# Designing a nanobody against a VapC ribonuclease

The target is a bacterial PIN domain ribonuclease of the VapC toxin family.

Target sequence: MILVDTSVWIDHLRYRDVQLKLLLENGMVCVHPMVIGELACGNLKTRETVLDLLQSLPTVRCAENEEVLFFIEQRQLMGRGIGYIDAHLLASTLLEGSVRFWTRDKRLAAIATAFECAFSEPTH

Starting nanobody, numbered sequentially along the chain: EVQLVESGGGLVQAGGSLRLSCAASGSISSRLLQRWYRQAPGKQRELVASITAGGFIKYVDSVKGRFTISRDNAENTLYLQMNSLKPEDTAVYYCWDLGDDPDFEDYWGQGTQVTVSS

This is the structural model for those sequences.
Amino acid sequence: MILVDTSVWIDHLRYRDVQLKLLLENGMVCVHPMVIGELACGNLKTRETVLDLLQSLPTVRCAENEEVLFFIEQRQLMGRGIGYIDAHLLASTLLEGSVRFWTRDKRLAAIATAFECAFSEPTH
Amino acid sequence: EVQLVESGGGLVQAGGSLRLSCAASGSISSRLLQRWYRQAPGKQRELVASITAGGFIKYVDSVKGRFTISRDNAENTLYLQMNSLKPEDTAVYYCWDLGDDPDFEDYWGQGTQVTVSS
């Protein structure tokens, strides 16, 4: 299963991403409620149907607030240019050792790679 | 452009079974999410069951264990097997389809009547 970050969803909604389409068709995509919330705060062209899809996909097990705060301290994530939602996504990914995390934010992708939980896009 | 046509509705006694079919035709693209909805007289339309392209299935609590959603991608057909039918299941049943192209457009069938007598 691949947990897909807001950055990748935005690209897909704007320019239709071939890799995300393939993962969706093969049933390899899961969602985090905070990613759904971030997308819902945006100006979605086909709002109702996009939210319907997101809410119908498998949901990753979500780290609790205390687990995320512990994770931030344990892994020293403060001051590294990532937000609280990013920490929730990373922590939740690591709770389910079989989940890979896909983001196009360069800082967040580097951190996910260091934690050995990054999904690597095929190049060219 | 997808056209959806439901069939298999009818009159059945409580405890009986029906199998609804929804045949898709036209310019069929990626089908990311497919659903059955129902609408009883004087009530709002409600979700019954959904299935994603990857086969992830959800049901409304009132039909769990009694209804089964499935599909045949080779025939572009969605099914709803309805067992242990109750009078409360009486409604017009609609299929619904969501594609990735173009821009997450959705499509509705015309509906098929299901009537469960006591």
């Amino acid at each position: 299963m691949i947990l897909v970050d807001t950055s990748v969803w935005i690209d897909h909604l704007r320019y239709r991403d071939v890799q995300l389409k393939l993962l969706l068709e093969n049933g390899m995509v899961c969602v985090h409620p905070m990613v759904i919330g971030e997308l819902a705060c945006g100006n979605l062209k086909t709002r109702e149907t996009v939210l319907d899809l997101l809410q119908s996909l498998p949901t990753v097990r979500c780290a609790e607030n205390e687990e995320v705060l512990f994770f931030i301290e344990q892994r020293q994530l403060m001051g590294r240019g990532i937000g609280y939602i990013d920490a929730h996504l990373l922590a939740s990914t690591l709770l389910e050792g079989s989940v890979r995390f896909w983001t196009r934010d360069k800082r967040l992708a580097a951190i996910a790679t260091a934690f050995e939980c990054a999904f690597s896009e095929p190049t060219h | 452009e997808v056209q959806l046509v439901e069939s298999g509705g009818g009159l059945v006694q409580a405890g009986g079974s029906l199998r609804l079919s929804c045949a898709a035709s036209g310019s069929i693209s990626s089908r990311l999410l497919q659903r059955w909805y129902r609408q009883a007289p004087g009530k709002q339309r409600e979700l019954v069951a959904s299935i994603t392209a990857g086969g992830f299935i959800k049901y409304v609590d009132s039909v769990k264990g009694r209804f089964t959603i499935s599909r045949d991608n080779a025939e572009n057909t969605l099914y709803l097997q309805m067992n242990s039918l109750k009078p409360e299941d009486t409604a017009v049943y609609y299929c619904w389809d969501l594609g990735d192209d173009p821009d997450f457009e959705d499509y509705w069938g015309q509906g098929t009547q299901v009537t469960v007598s006591s």

Every structure and effect we discuss comes from computational prediction, and none has been confirmed by experiment.

## CDR1 and the target's helices

Consider S30->R in the binder's CDR1. Relative to the starting design, predicted affinity is raised. The serine donates a hydrogen bond to the target's E25, whereas the arginine only grazes that residue. We might expect an attraction between opposite charges, but no salt bridge appears, so the contacts leave the gain unexplained. This candidate becomes the running best.

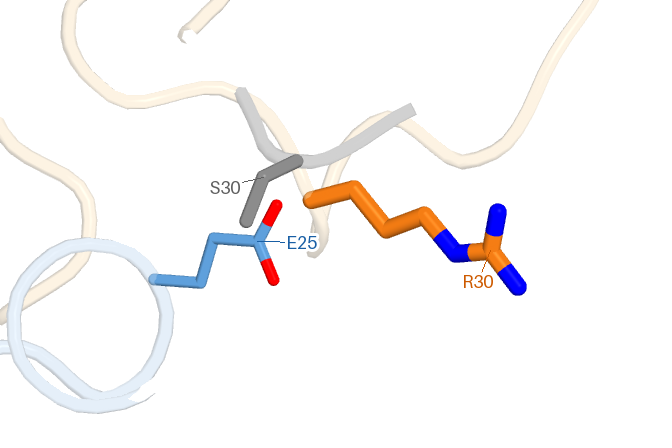
S30->R beside the target's E25, with the old binder laid onto the new pose, the old side chain gray, the new one orange and target residues blue. Dashes in these pictures mark polar contacts in a single prediction; the description keeps to bonds found in a majority of the models.

The predicted grip of the variant with R35->Y in CDR1 and D101->Q and D103->V in CDR3 loosens sharply. Beforehand, R35 makes a salt bridge to the target's D52 and a hydrogen bond to its S56. D101 pairs with the target's R16 and K21, while D103 hardly reaches the surface. Afterwards, the binder has no reliable placement. Lost charge pairing is a plausible cause, though we cannot single out one change.

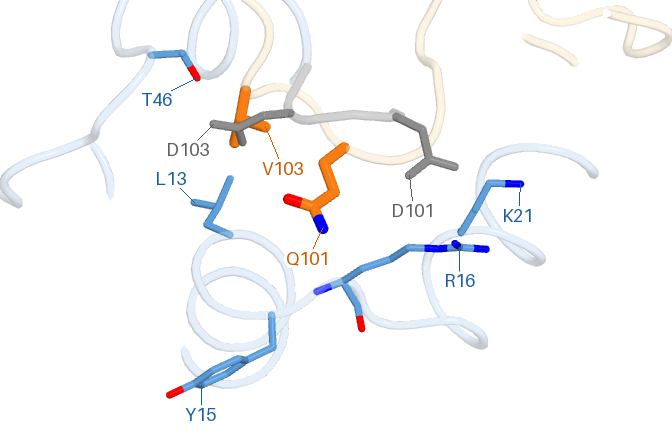
D101->Q and D103->V, with the target's L13, Y15, R16, K21 and T46.

The complex formed with R30->P and L33->I in CDR1 and D106->T in CDR3 is predicted to be tighter than with the running best. Proline rests against the target's E25, and isoleucine keeps the leucine's contacts with the target's L53 and S56. Threonine eases away from the target's T49, which also loses a hydrogen bond to the backbone of the binder's F104. Proline and a branched side chain may steady CDR1, but the credit belongs to the set, and we carry all three forward.

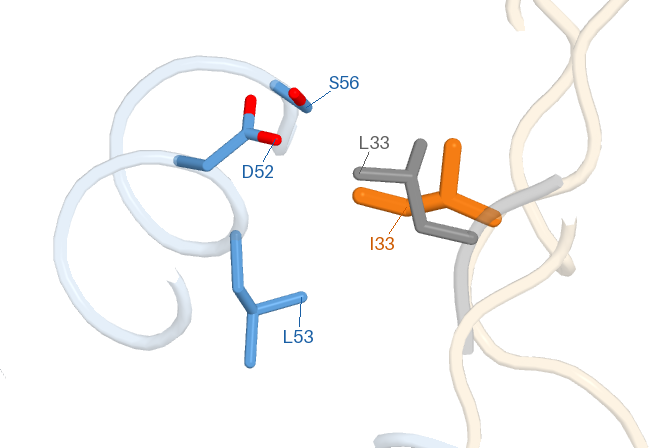
L33->I among the target's D52, L53 and S56.

Consider P30->Y. Predicted affinity falls far below that of the running best. The proline's snug contact with the target's E25 gives way to a complex that cannot be modelled with confidence. Since a long, flexible arginine is accepted here, the difficulty may be tyrosine's broad, rigid ring.

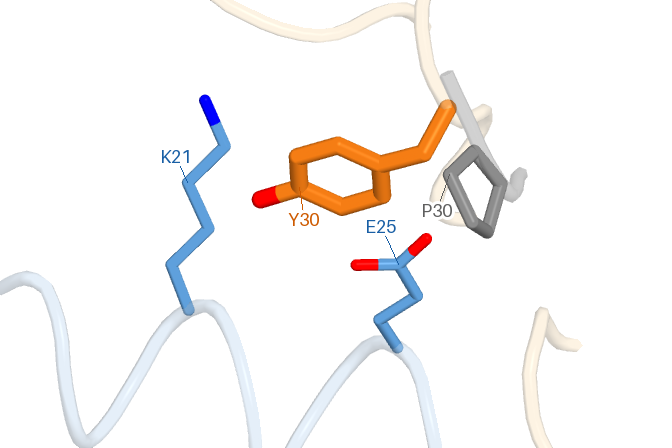
P30->Y near the target's K21 and E25.

With L32->F, also in CDR1, the modelled grip loosens greatly. Leucine nestles against the target's L24, E25 and L53, and with phenylalanine no dependable pose emerges. Both side chains are hydrophobic, which suggests that this spot selects for size and shape as well.

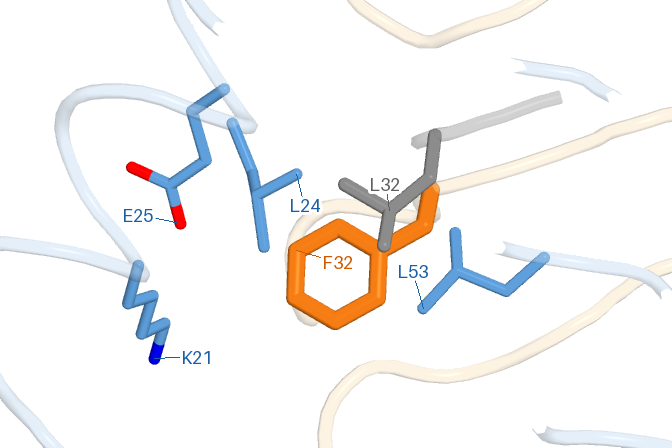
L32->F with the target's K21, L24, E25 and L53.

## CDR2, CDR3 and the target's loops

The complex bearing F56->N in CDR2 and D100->Y and D103->S in CDR3 is likely far looser than with the running best. Asparagine gives up the phenylalanine's packing on the target's P58, and serine gives up a salt bridge to the target's K45. Tyrosine keeps D100's hydrogen bond to the target's H12 and spreads across H12, R16, K21 and L24, while the binder's F104 slips off the target's L13. So a larger footprint at one position is no guarantee. Removing acidic groups near basic target residues may be part of the cost.

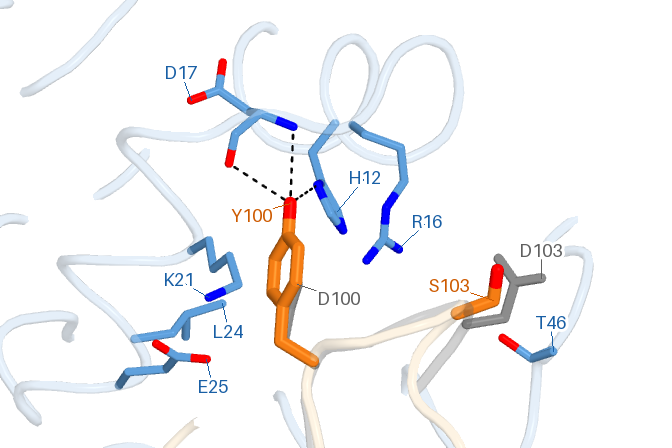
D100->Y and D103->S, with the target's H12, R16, D17, K21, L24, E25 and T46.

Consider P30->V together with D100->G. Predicted affinity drops steeply. Valine still leans on the target's E25, much as proline does, but glycine loses the aspartate's hydrogen bond to the target's H12 and its packing on K21. The contacts point toward position 100, although the loss of proline's rigidity could matter too.

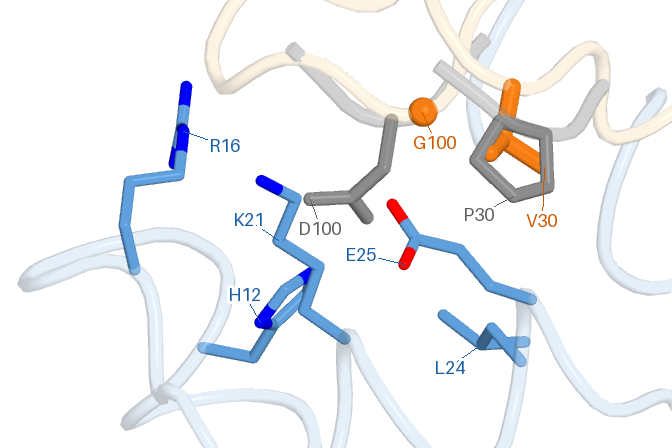
D100->G and P30->V, with the target's H12, R16, K21, L24 and E25.

The predicted grip of the A53->G variant is far weaker. This CDR2 alanine only brushes the target's L24, E25 and G27, yet without its methyl group the binding pose becomes uncertain. Such light contacts hardly account for that. Perhaps glycine lets the loop move too freely.

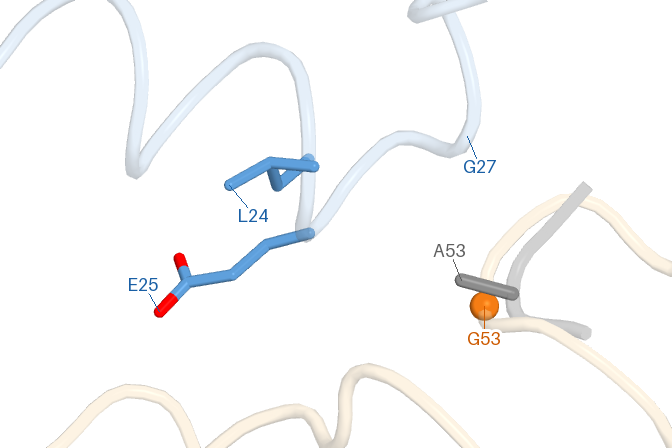
A53->G near the target's L24, E25 and G27.

Next door, G54->I gives a complex expected to be much looser than with the running best. The glycine sits just within reach of the target's loop residue G27, and the isoleucine variant finds no convincing pose. There may be too little room for a side chain, or the CDR2 turn may need a backbone shape that glycine adopts most easily.

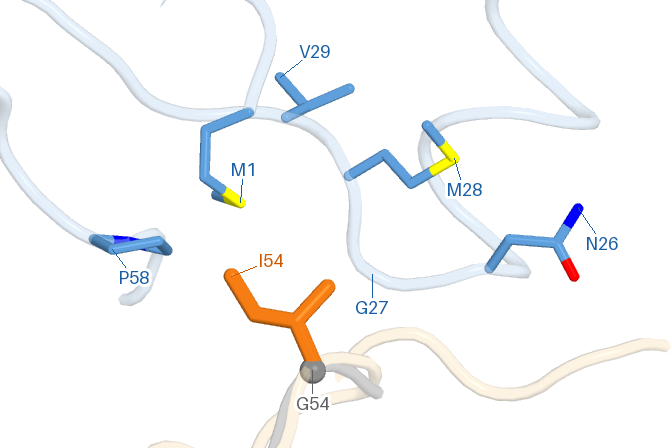
G54->I, with the variant laid onto the earlier design's pose beside the target's M1, N26, G27, M28, V29 and P58.

## Around the target's L53, S56 and P58

Consider I33->L, which restores the starting residue in CDR1. Predicted affinity is greatly lowered. Isoleucine touches both L53 and S56 of the target, while leucine now keeps only S56, and the binder's D100 and D101 stop packing on the target's K21. The two side chains are isomers, so branching near the backbone seems to seat this version of the binder better. Here we do have evidence for isoleucine on its own.

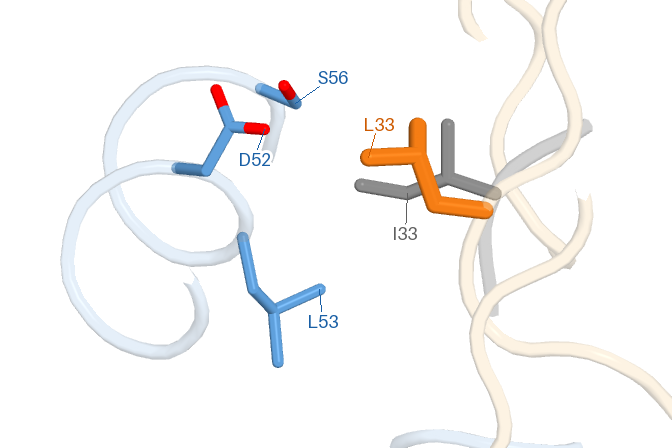
I33->L among the target's D52, L53 and S56.

The computed grip of the variant with F56->V in CDR2 and G99->V in CDR3 tightens. V56 only skims the target's P58, and position 99 makes no lasting target contact before or after. Elsewhere, the binder's F104 gains the target's L24, while D101 loses both its salt bridge to the target's K21 and an unfavorable closeness to E25. The benefit may therefore be indirect, through a repositioned CDR3. We cannot separate the two changes, and both enter the running best.

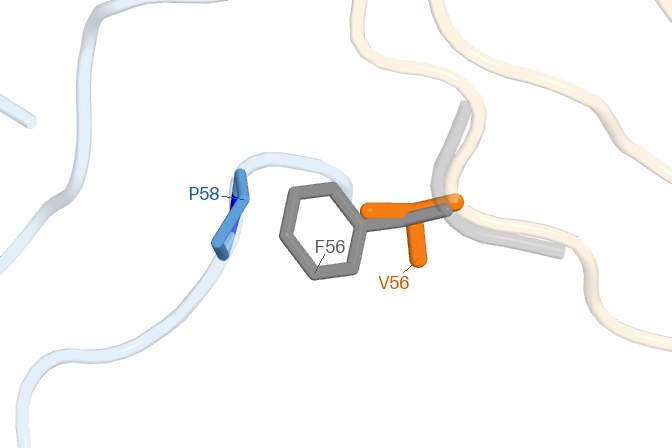
F56->V beside the target's P58.

The complex bearing R35->K in CDR1, A53->N in CDR2 and F104->L in CDR3 is likely much looser than with the running best. Lysine preserves the bonds to the target's D52 and S56, and asparagine adds hydrogen bonds to the backbone of the target's L24 and E25. Leucine, however, reaches only the target's V50 and L53, where phenylalanine also covers H12, L13 and L24. That shrunken hydrophobic contact is the natural suspect, though it is not tested alone.

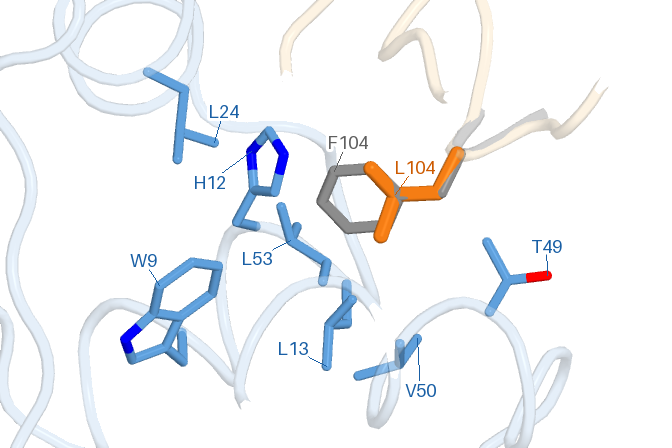
F104->L amid the target's W9, H12, L13, L24, T49, V50 and L53.

Consider V56->Q. Relative to the running best, predicted affinity is essentially unchanged. Glutamine lies against the target's P58 more fully than valine does, with no evident reward, which suggests that this contact contributes little. We keep the valine.

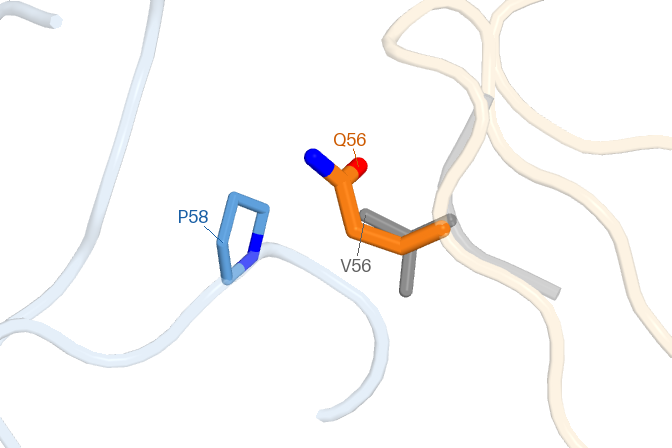
V56->Q beside the target's P58.

## The hydrophobic patch and its polar rim

With G54->S in CDR2 and F104->K in CDR3, the predicted grip slackens dramatically. Serine picks up contacts with the target's G27 and P58, but lysine holds none of the patch that phenylalanine covers. CDR3 makes other contacts, including a salt bridge from its E105 to the target's R16, without making up the difference. Burying a charge among leucines and valine is costly, so lysine probably avoids the patch, though the serine may share the blame.

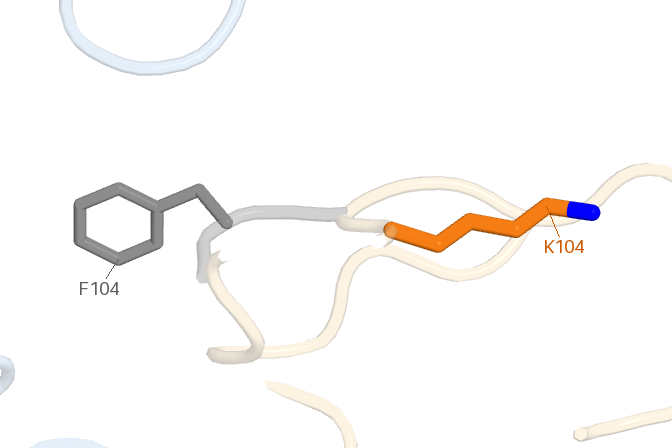
F104->K, with the old binder laid onto the new pose and no target residue close enough to be drawn.

The complex formed with R35->V is predicted to be far looser than with the running best. The arginine's salt bridge to the target's D52 and hydrogen bond to S56 both vanish, and the binder's F104 loses the target's L24. Valine is short and nonpolar, so it can replace neither bond. Because this change comes alone, it argues directly for a long, positive side chain here.

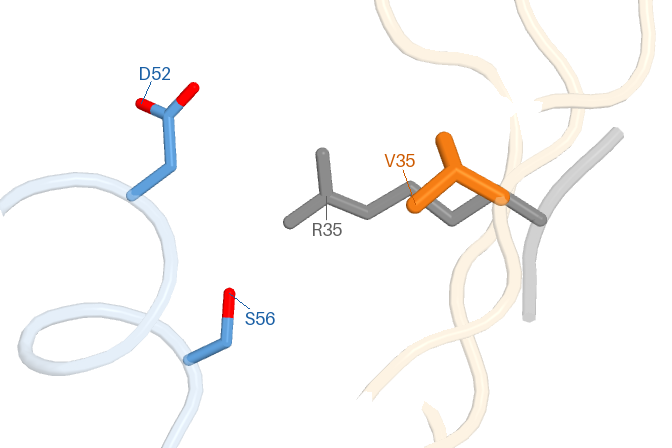
R35->V with the target's D52 and S56.

Consider L32->F in CDR1 combined with L98->Y in CDR3. Predicted affinity is heavily reduced. In the running best, both leucines touch the target's L53, with L32 also on L24 and E25, and L98 on T49. With aromatic rings in their place, the prediction settles on no trustworthy arrangement. L32->F is already damaging alone, so we learn little about the tyrosine.

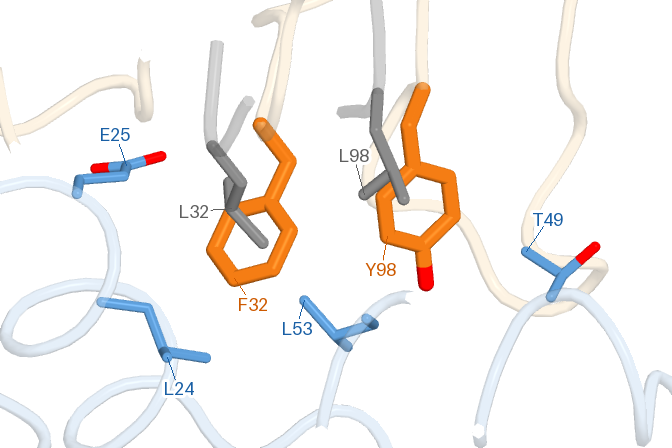
L32->F and L98->Y, with the target's L24, E25, T49 and L53.

The modelled grip of the variant with A53->G in CDR2 and P102->W in CDR3 loosens substantially. Glycine retains only a faint touch on the target's G27. Tryptophan keeps the proline's backbone hydrogen bond to the target's R16, but its large ring adds no packing. Given what A53->G does alone, the glycine could account for this result.

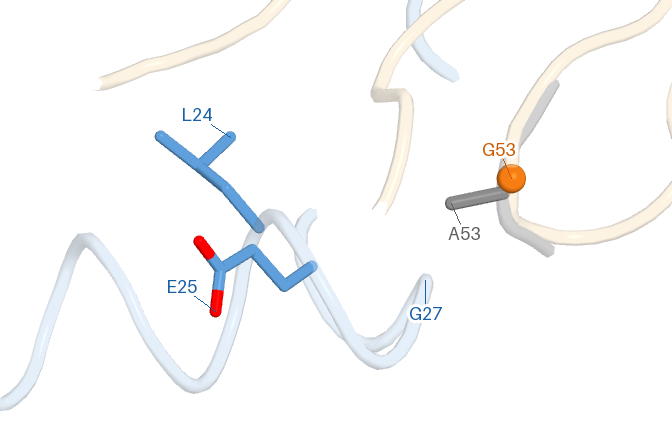
A53->G near the target's L24, E25 and G27.

The complex bearing I33->Q in CDR1 and G54->S in CDR2 is likely far weaker than with the running best. Glutamine leaves the target's L53 and scarcely meets S56, and the binder's R35 loses its hydrogen bond to that same serine. S54 does press against the target's G27. A polar side chain seems a poor substitute for isoleucine, but every candidate that replaces G54 also fares badly, so either change could be responsible.

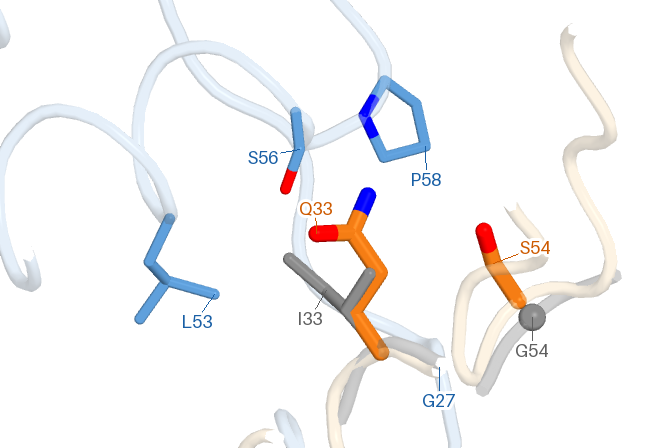
I33->Q and G54->S, with the target's G27, L53, S56 and P58.

## What this target asks of a binder

The best design overall is the candidate that adds F56->V and G99->V, and it also carries P30, I33 and T106. It is predicted to bind far better than the starting nanobody, with a confidently modelled interface.

Final sequence: EVQLVESGGGLVQAGGSLRLSCAASGSISPRLIQRWYRQAPGKQRELVASITAGGVIKYVDSVKGRFTISRDNAENTLYLQMNSLKPEDTAVYYCWDLVDDPDFETYWGQGTQVTVSS

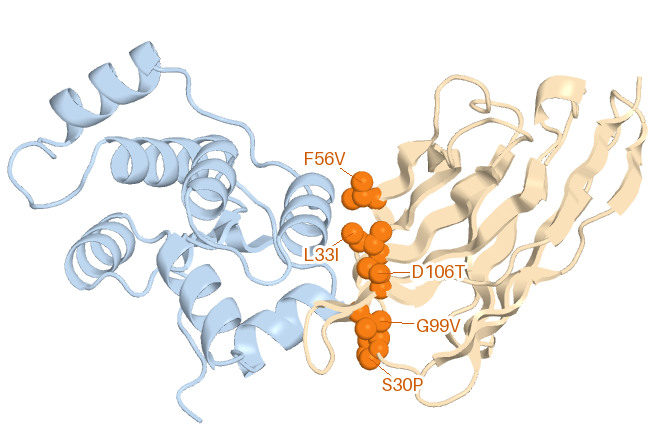
The whole final complex, with the target pale blue, the binder pale orange and the side chains that differ from the start as orange spheres.

The predictions favor a closely fitted hydrophobic core. The binder's F104 spans the target's H12, L13, L24, V50 and L53, while leucines at binder positions 32 and 98 and isoleucine at 33 gather around that same L53. Around this core, they favor complementary charges: R35 facing the target's D52 and S56, and D100 facing its H12, R16 and K21, with the backbone of the binder's P102 also holding R16.

At the edges, the predictions favor a compact proline at binder position 30 against the target's E25, and the small A53 and G54 in CDR2. Position 56 accepts valine or glutamine about equally.

They argue against tyrosine at 30, phenylalanine at 32, leucine at 33, valine at 35, glycine at 53 and isoleucine at 54. Replacing D100 or F104 also looks risky, although that evidence comes only from combined changes. Throughout, extra contacts alone are a poor guide, and the favored designs preserve the fit of the core and the charge pairs beside it.